Biochemist: The target is an Rrf2 family transcriptional regulator from Verrucomicrobiales: MQIGKTAQNAIAVMSYLAECYRDDQGLVSSQNVANARILSKPLAAKILTTLSQAGYVRGSTGPGGGYALAKKPEDIRFIDVVHCFEVKNQIMQCPFGHGWCGNHDPCPMHDEIERMTEEMQHFLESNHFGAFVESGSSSKRPDPQES

The starting minibinder is: SADRFSSSADRMARILLRLADNSDNSRRFRRLFARYLKENDNFRFFFRRARSNGGDGDDDGERRRFLGLMFLFFDLMNEISKSSGKARKKRKKH

A model of the two together, with the target as the first chain:
């Protein structure tokens, strides 16, 4: 499995939208997303468009327009976002091949890299953007609507 | 829990250390690693953010840090793979 820079940036974008989703904040601008995740506005907009076409983000144009998650954060896995930007059956190849290990195939580290790839795949399949919604870790005060 | 991701983080560290011990790649790896720790925005964001909040519940903070480590790992492996392909360019020369 390969995760290029655009897919990494897309996970960062989605994590921001998940944080905003918690409070029913409505739409956030592509500039707000770009600022929050240290991306250029064109790159953030391009990522948001791809995610919208895939059904994970919703948005509107015009005054007051912006972006929000189209699904609950808990229903969007990290692997779902990766698949928007990477080929699904792409498997990480040993970066050393026969050039590093002499003519051995597989290389001496093949089993370790294969195992790590499996662990990473499992992590992306088993975790979701709900991990970015939980506010209890920031010591947020009790619900002010208690009254 | 912390125990769940510590084994995977240890495996990543072992792979990276073995890459650093390869004499053909040792200096290049150390330079890439130092640069990526300083300049990889996604690694710094996910790894550093969990540290700055401190109280992000152990499971959620650990998931965020592991995601950052994964991104660092993929960037480093991709860069190393590029240099390993140096001899492939002469496929047609006599």

Structural biologist: Every structure and every shift in binding described here is predicted, not measured.

Biochemist: What happens with F45K and R64K together in the binder?

Structural biologist: Phe45, in helix 3, rests against target Arg37, while Arg64, in helix 4, touches target Phe132 and hydrogen-bonds to the Ala131 backbone. The pair is computed to be very unfavorable. No reliable bound arrangement emerges, and neither change can be blamed separately.

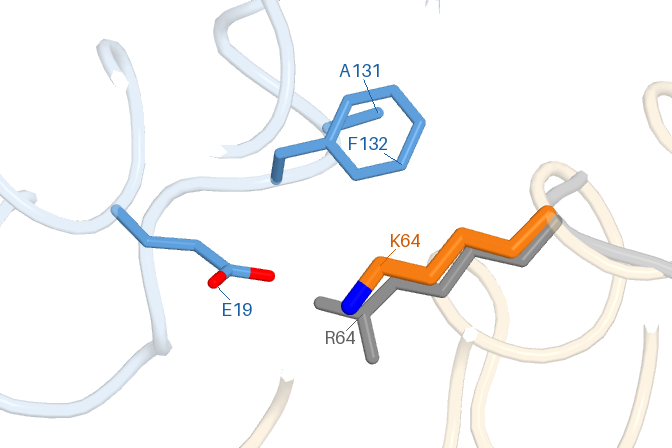
R64K near target Glu19, Ala131 and Phe132, with the old side chain gray, the new one orange and target residues blue. Throughout, dashed lines are the polar contacts of just the one model drawn; the text goes by what most predictions agree on, which may be fewer bonds.

Biochemist: And F71L, in helix 4?

Structural biologist: Phe71 contacts target Ile3, Gln8 and Ile11. Predicted binding is about the same, so the parent sequence stays. Leucine loses Ile3 but keeps the others, suggesting that a smaller hydrophobic side chain can serve here.

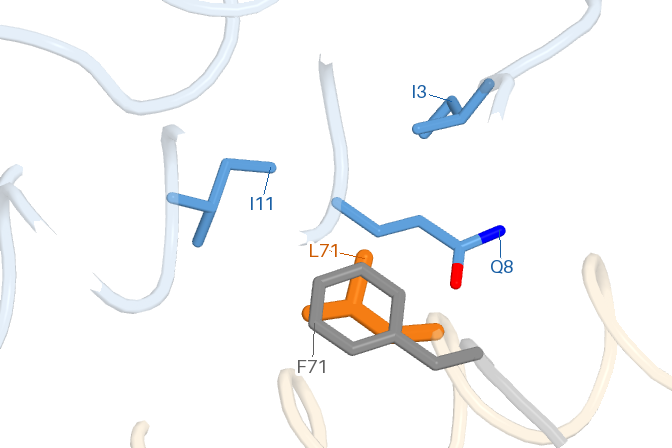
F71L beside target Ile3, Gln8 and Ile11.

Biochemist: What about L19V with I80L?

Structural biologist: Leu19 in helix 1 and Ile80 in helix 4 both touch target Phe96. This variant is predicted to boost binding and becomes the parent sequence. Val19 meets target Pro95 as well as Phe96, Leu80 makes no persistent contact, and binder Phe73 gains target Met92. The fit against this target loop may improve, though neither change gets individual credit.

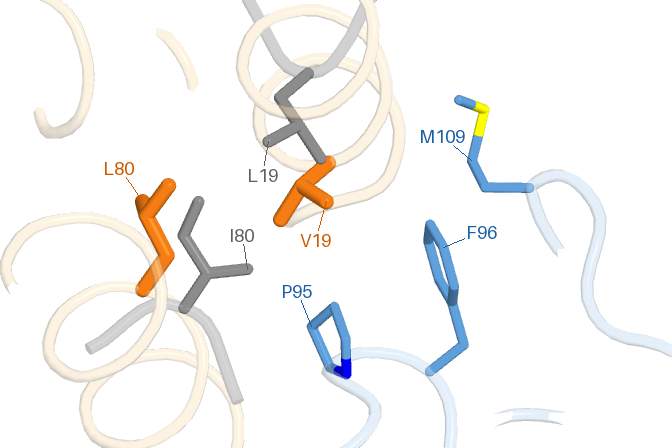
L19V and I80L with target Pro95, Phe96 and Met109.

Biochemist: How does F45H fare on that background?

Structural biologist: It replaces the ring lying against target Arg37, and is expected to hurt. Histidine keeps that contact and even adds a hydrogen bond to Arg37. However, binder Phe46 loses target Ile11, and binder Arg11 and Arg14 lose their salt bridges to target Glu112, which may outweigh the new bond.

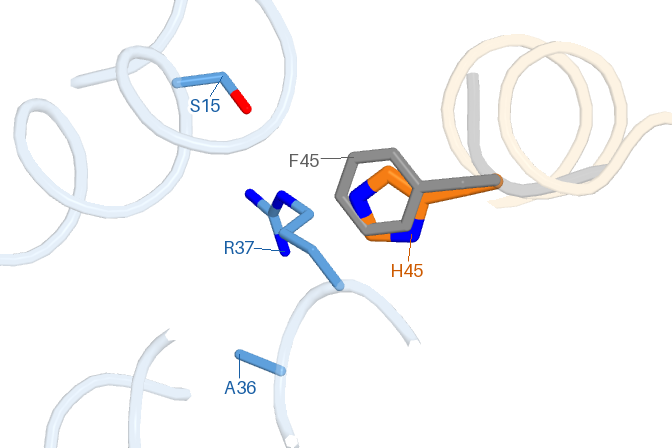
F45H with target Ser15, Ala36 and Arg37.

Biochemist: What does G55P do?

Structural biologist: Gly55 sits in a binder loop without lasting target contact. The change is computed to be neutral and is not kept. Proline also stays clear of the target, and the loop apparently tolerates its rigidity.

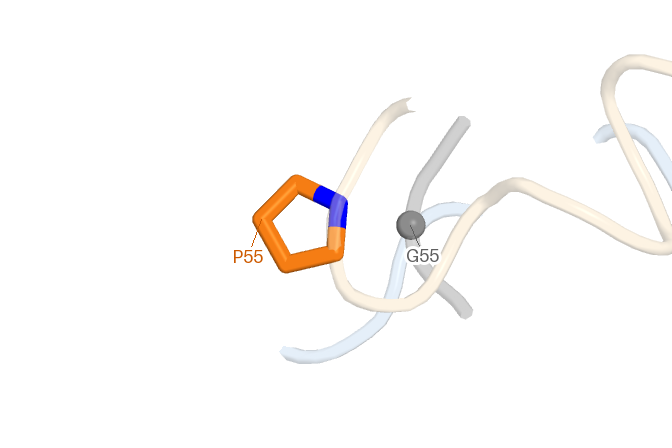
G55P, with the old binder overlaid on the new pose and no target residue close enough to draw.

Biochemist: And R63Y, in helix 4?

Structural biologist: Arg63 lies against target Phe123 and Asn127, hydrogen-bonding to the latter. The result is a predicted loss. Tyrosine touches target Phe78, Phe123 and Ala131 but leaves Asn127, while binder Asp60 loses Ala131. Aromatic packing seems an inadequate replacement for the polar contact.

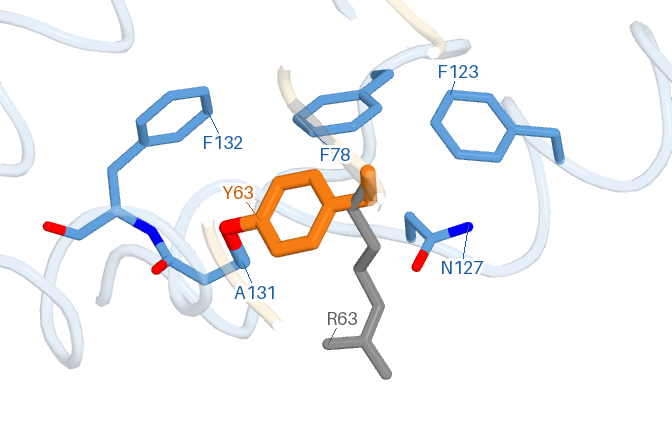
R63Y among target Phe78, Phe123, Asn127, Ala131 and Phe132.

Biochemist: What about F73N, in the same helix?

Structural biologist: Phe73 nestles against target Met92 and Met116. The change is predicted to diminish binding sharply, and the binder cannot be placed with confidence. A small polar amide probably suits those greasy methionines poorly.

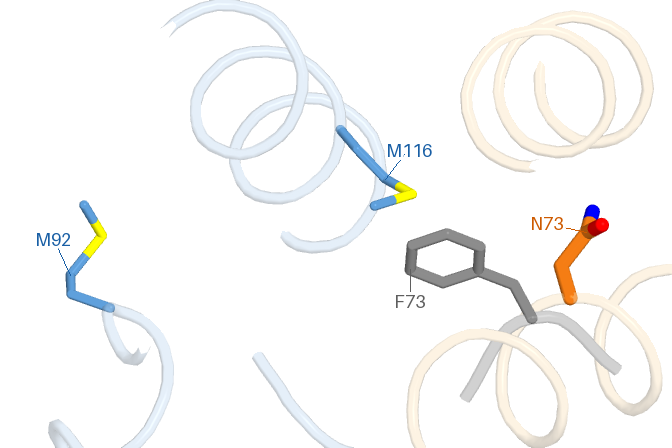
F73N with target Met92 and Met116.

Biochemist: How do I15P and F66L do together?

Structural biologist: Ile15, in helix 1, touches target Glu112, Ile113 and Met116, and Phe66, in helix 4, touches target Phe123. This variant is expected to be a much weaker binder. Pro15 loses Ile113, Leu66 retains Phe123, and the binder shifts, breaking its Ser8 hydrogen bond to target Glu119. Proline lacks a backbone amide hydrogen and may distort helix 1, but its effect isn't isolated.

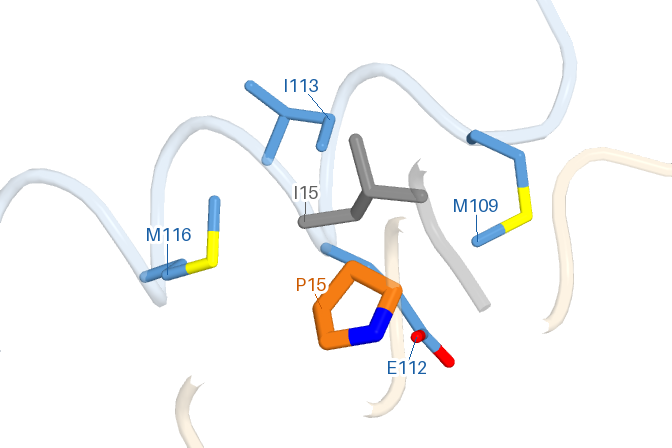
I15P with target Met109, Glu112, Ile113 and Met116.

Biochemist: And F45H combined with F66A?

Structural biologist: The original rings contact target Arg37 and Phe123, respectively. Here the predicted loss is large. His45 again bonds to Arg37 and Ala66 still reaches Phe123, but the binder moves, and its Arg11 loses target Glu112, Arg115 and Met116. Since F45H alone costs less, removing the ring at position 66 probably adds to the damage.

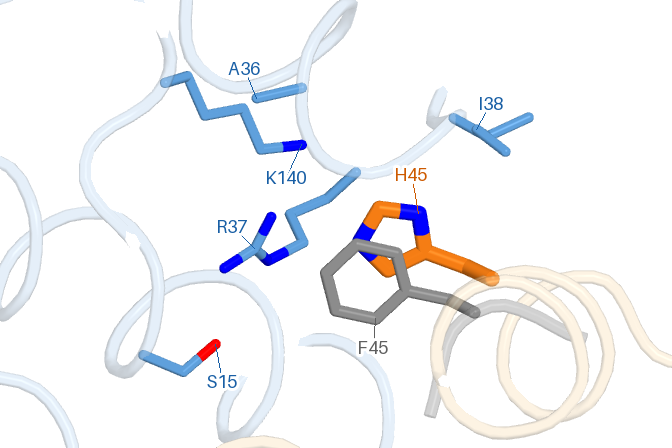
F45H with target Ser15, Ala36, Arg37, Ile38 and Lys140.

Biochemist: What comes of M77Q?

Structural biologist: Met77, in helix 4, leans on target Pro95. Glutamine is computed to be unfavorable. It still touches Pro95, but the binder repositions, with its Arg18 replacing Arg11 and Arg14 as the partner of target Glu112. A polar group may sit less comfortably against the nonpolar proline ring.

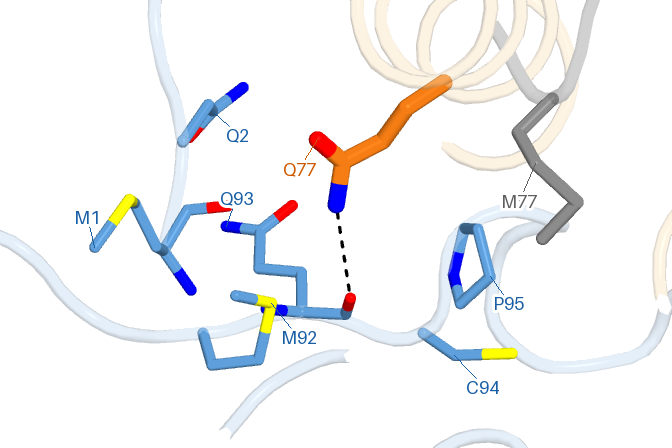
M77Q near target Met1, Met92, Cys94 and Pro95.

Biochemist: And D75L?

Structural biologist: Asp75, also in helix 4, forms a salt bridge with target Lys5 and a hydrogen bond with Gln8. The change is expected to hurt badly, leaving no dependable model of the complex. Leucine's side chain can make neither interaction, which is the likely cause.

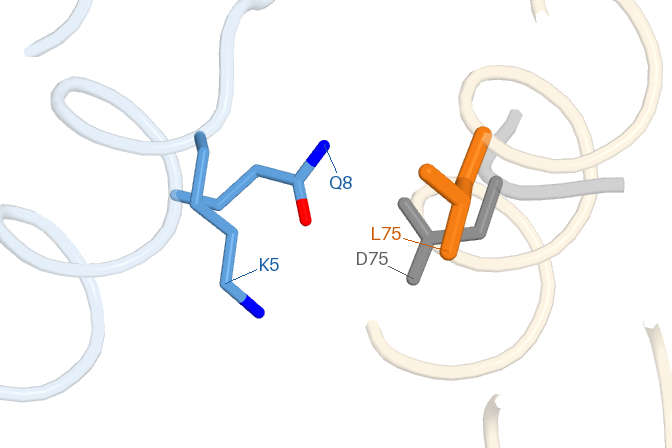
D75L beside target Lys5 and Gln8.

Biochemist: What about N22L?

Structural biologist: Asn22, in helix 1, only grazes target Phe96. Leucine brings a predicted gain and joins the parent sequence. It settles against target Phe96 and Met109, and binder Met77 gains target Ile113. Covering this hydrophobic patch plausibly outweighs the lost salt bridge between binder Arg11 and target Glu112.

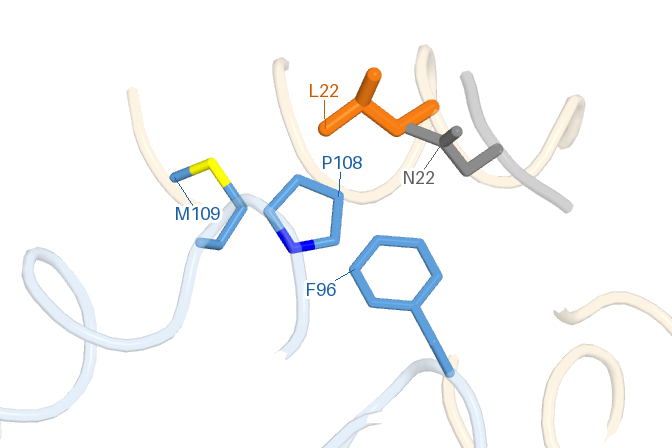
N22L with target Phe96, Pro108 and Met109.

Biochemist: How about F45W with F73N?

Structural biologist: In the new parent sequence, Phe45 meets target Arg37 and Phe73 meets target Met120. The pair is predicted to diminish binding greatly, with no trustworthy placement to inspect. F73N alone does similar harm in the earlier background, so this says little about tryptophan.

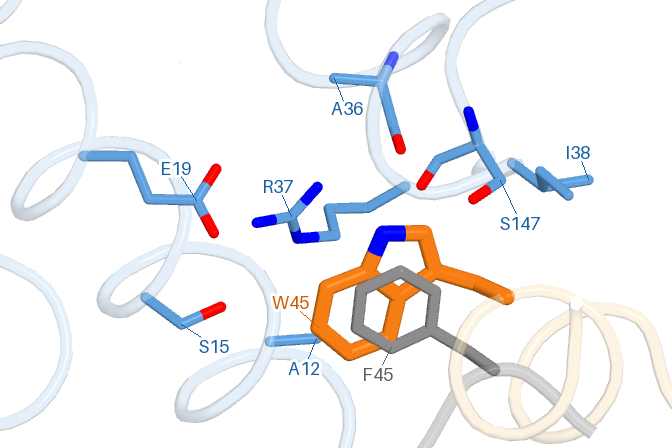
F45W near target Ala12, Ser15, Glu19, Arg37 and Ile38.

Biochemist: And R18K, in helix 1?

Structural biologist: Arg18 lies along target Met109. Expected binding is essentially unchanged, so arginine stays. Lysine keeps that contact and adds a salt bridge to target Glu112, perhaps worth little in competition with water.

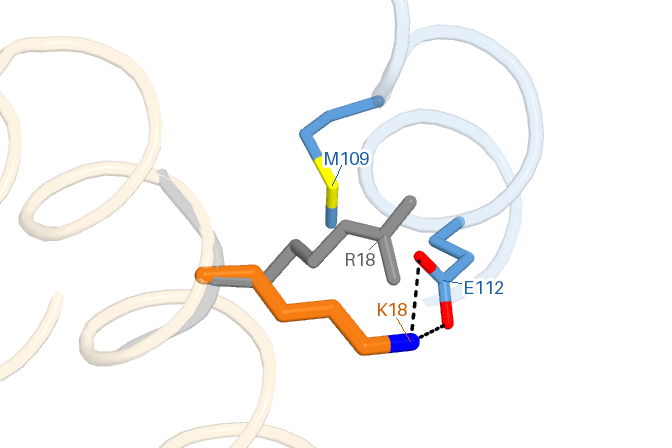
R18K with target Met109 and Glu112.

Biochemist: What happens with N42K and L67A?

Structural biologist: Asn42, in helix 3, hydrogen-bonds to target Gln8 and Asn9, while Leu67, in helix 4, contacts target Phe78, Phe123 and Phe132. Together the changes are computed to be highly unfavorable. The binder shifts, Lys42 touches target Ile38 instead, and Ala67 keeps only Phe123. Lost hydrogen bonds, lost packing or both could be responsible.

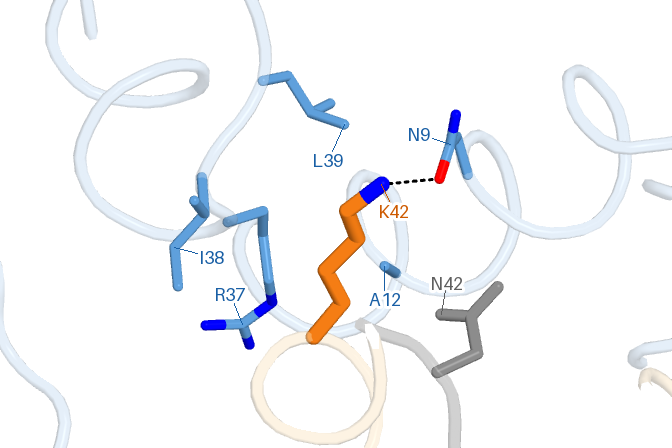
N42K near target Asn9, Ala12, Arg37, Ile38 and Leu39, with the old binder overlaid on the new pose.

Biochemist: Which design comes out best overall?

Structural biologist: The one carrying L19V, N22L and I80L, which is expected to be a much stronger binder than the start: SADRFSSSADRMARILLRVADLSDNSRRFRRLFARYLKENDNFRFFFRRARSNGGDGDDDGERRRFLGLMFLFFDLMNELSKSSGKARKKRKKH

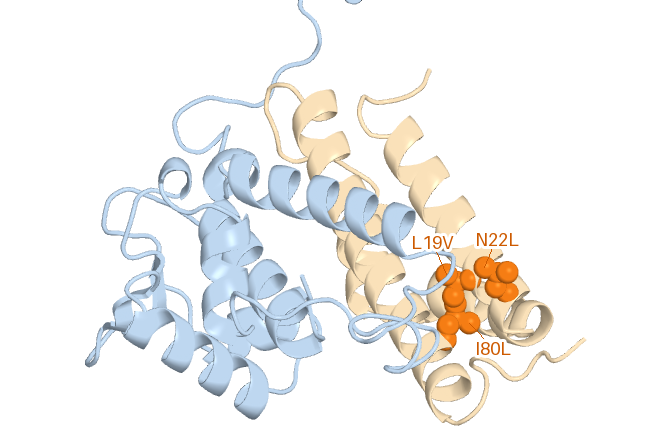
The final complex, with the target pale blue, the binder pale orange and side chains that differ from the start as orange spheres.

Biochemist: So what does this target want from a binder?

Structural biologist: The predictions favor a broad hydrophobic face. Binder Met12, Ile15, Met70, Phe73 and Phe74 cover the region around target Met116 and Met120, while binder Phe66 and Leu67 meet target Phe123. The gains arise near target Pro95, Phe96 and Met109, with leucine at binder position 22 and the Val19 and Leu80 pair. Position 71 accepts phenylalanine or leucine, and position 45 prefers phenylalanine to histidine.

Around that face, they favor keeping polar partners: binder Asp75 and Asn42 for target Gln8 and its neighbors, and binder Arg63 for target Asn127. They argue against polar replacements at 73 and 77 and, less certainly because those changes come in pairs, against proline at 15 or alanine at 66 or 67. An extra hydrogen bond or salt bridge does not by itself ensure a predicted gain.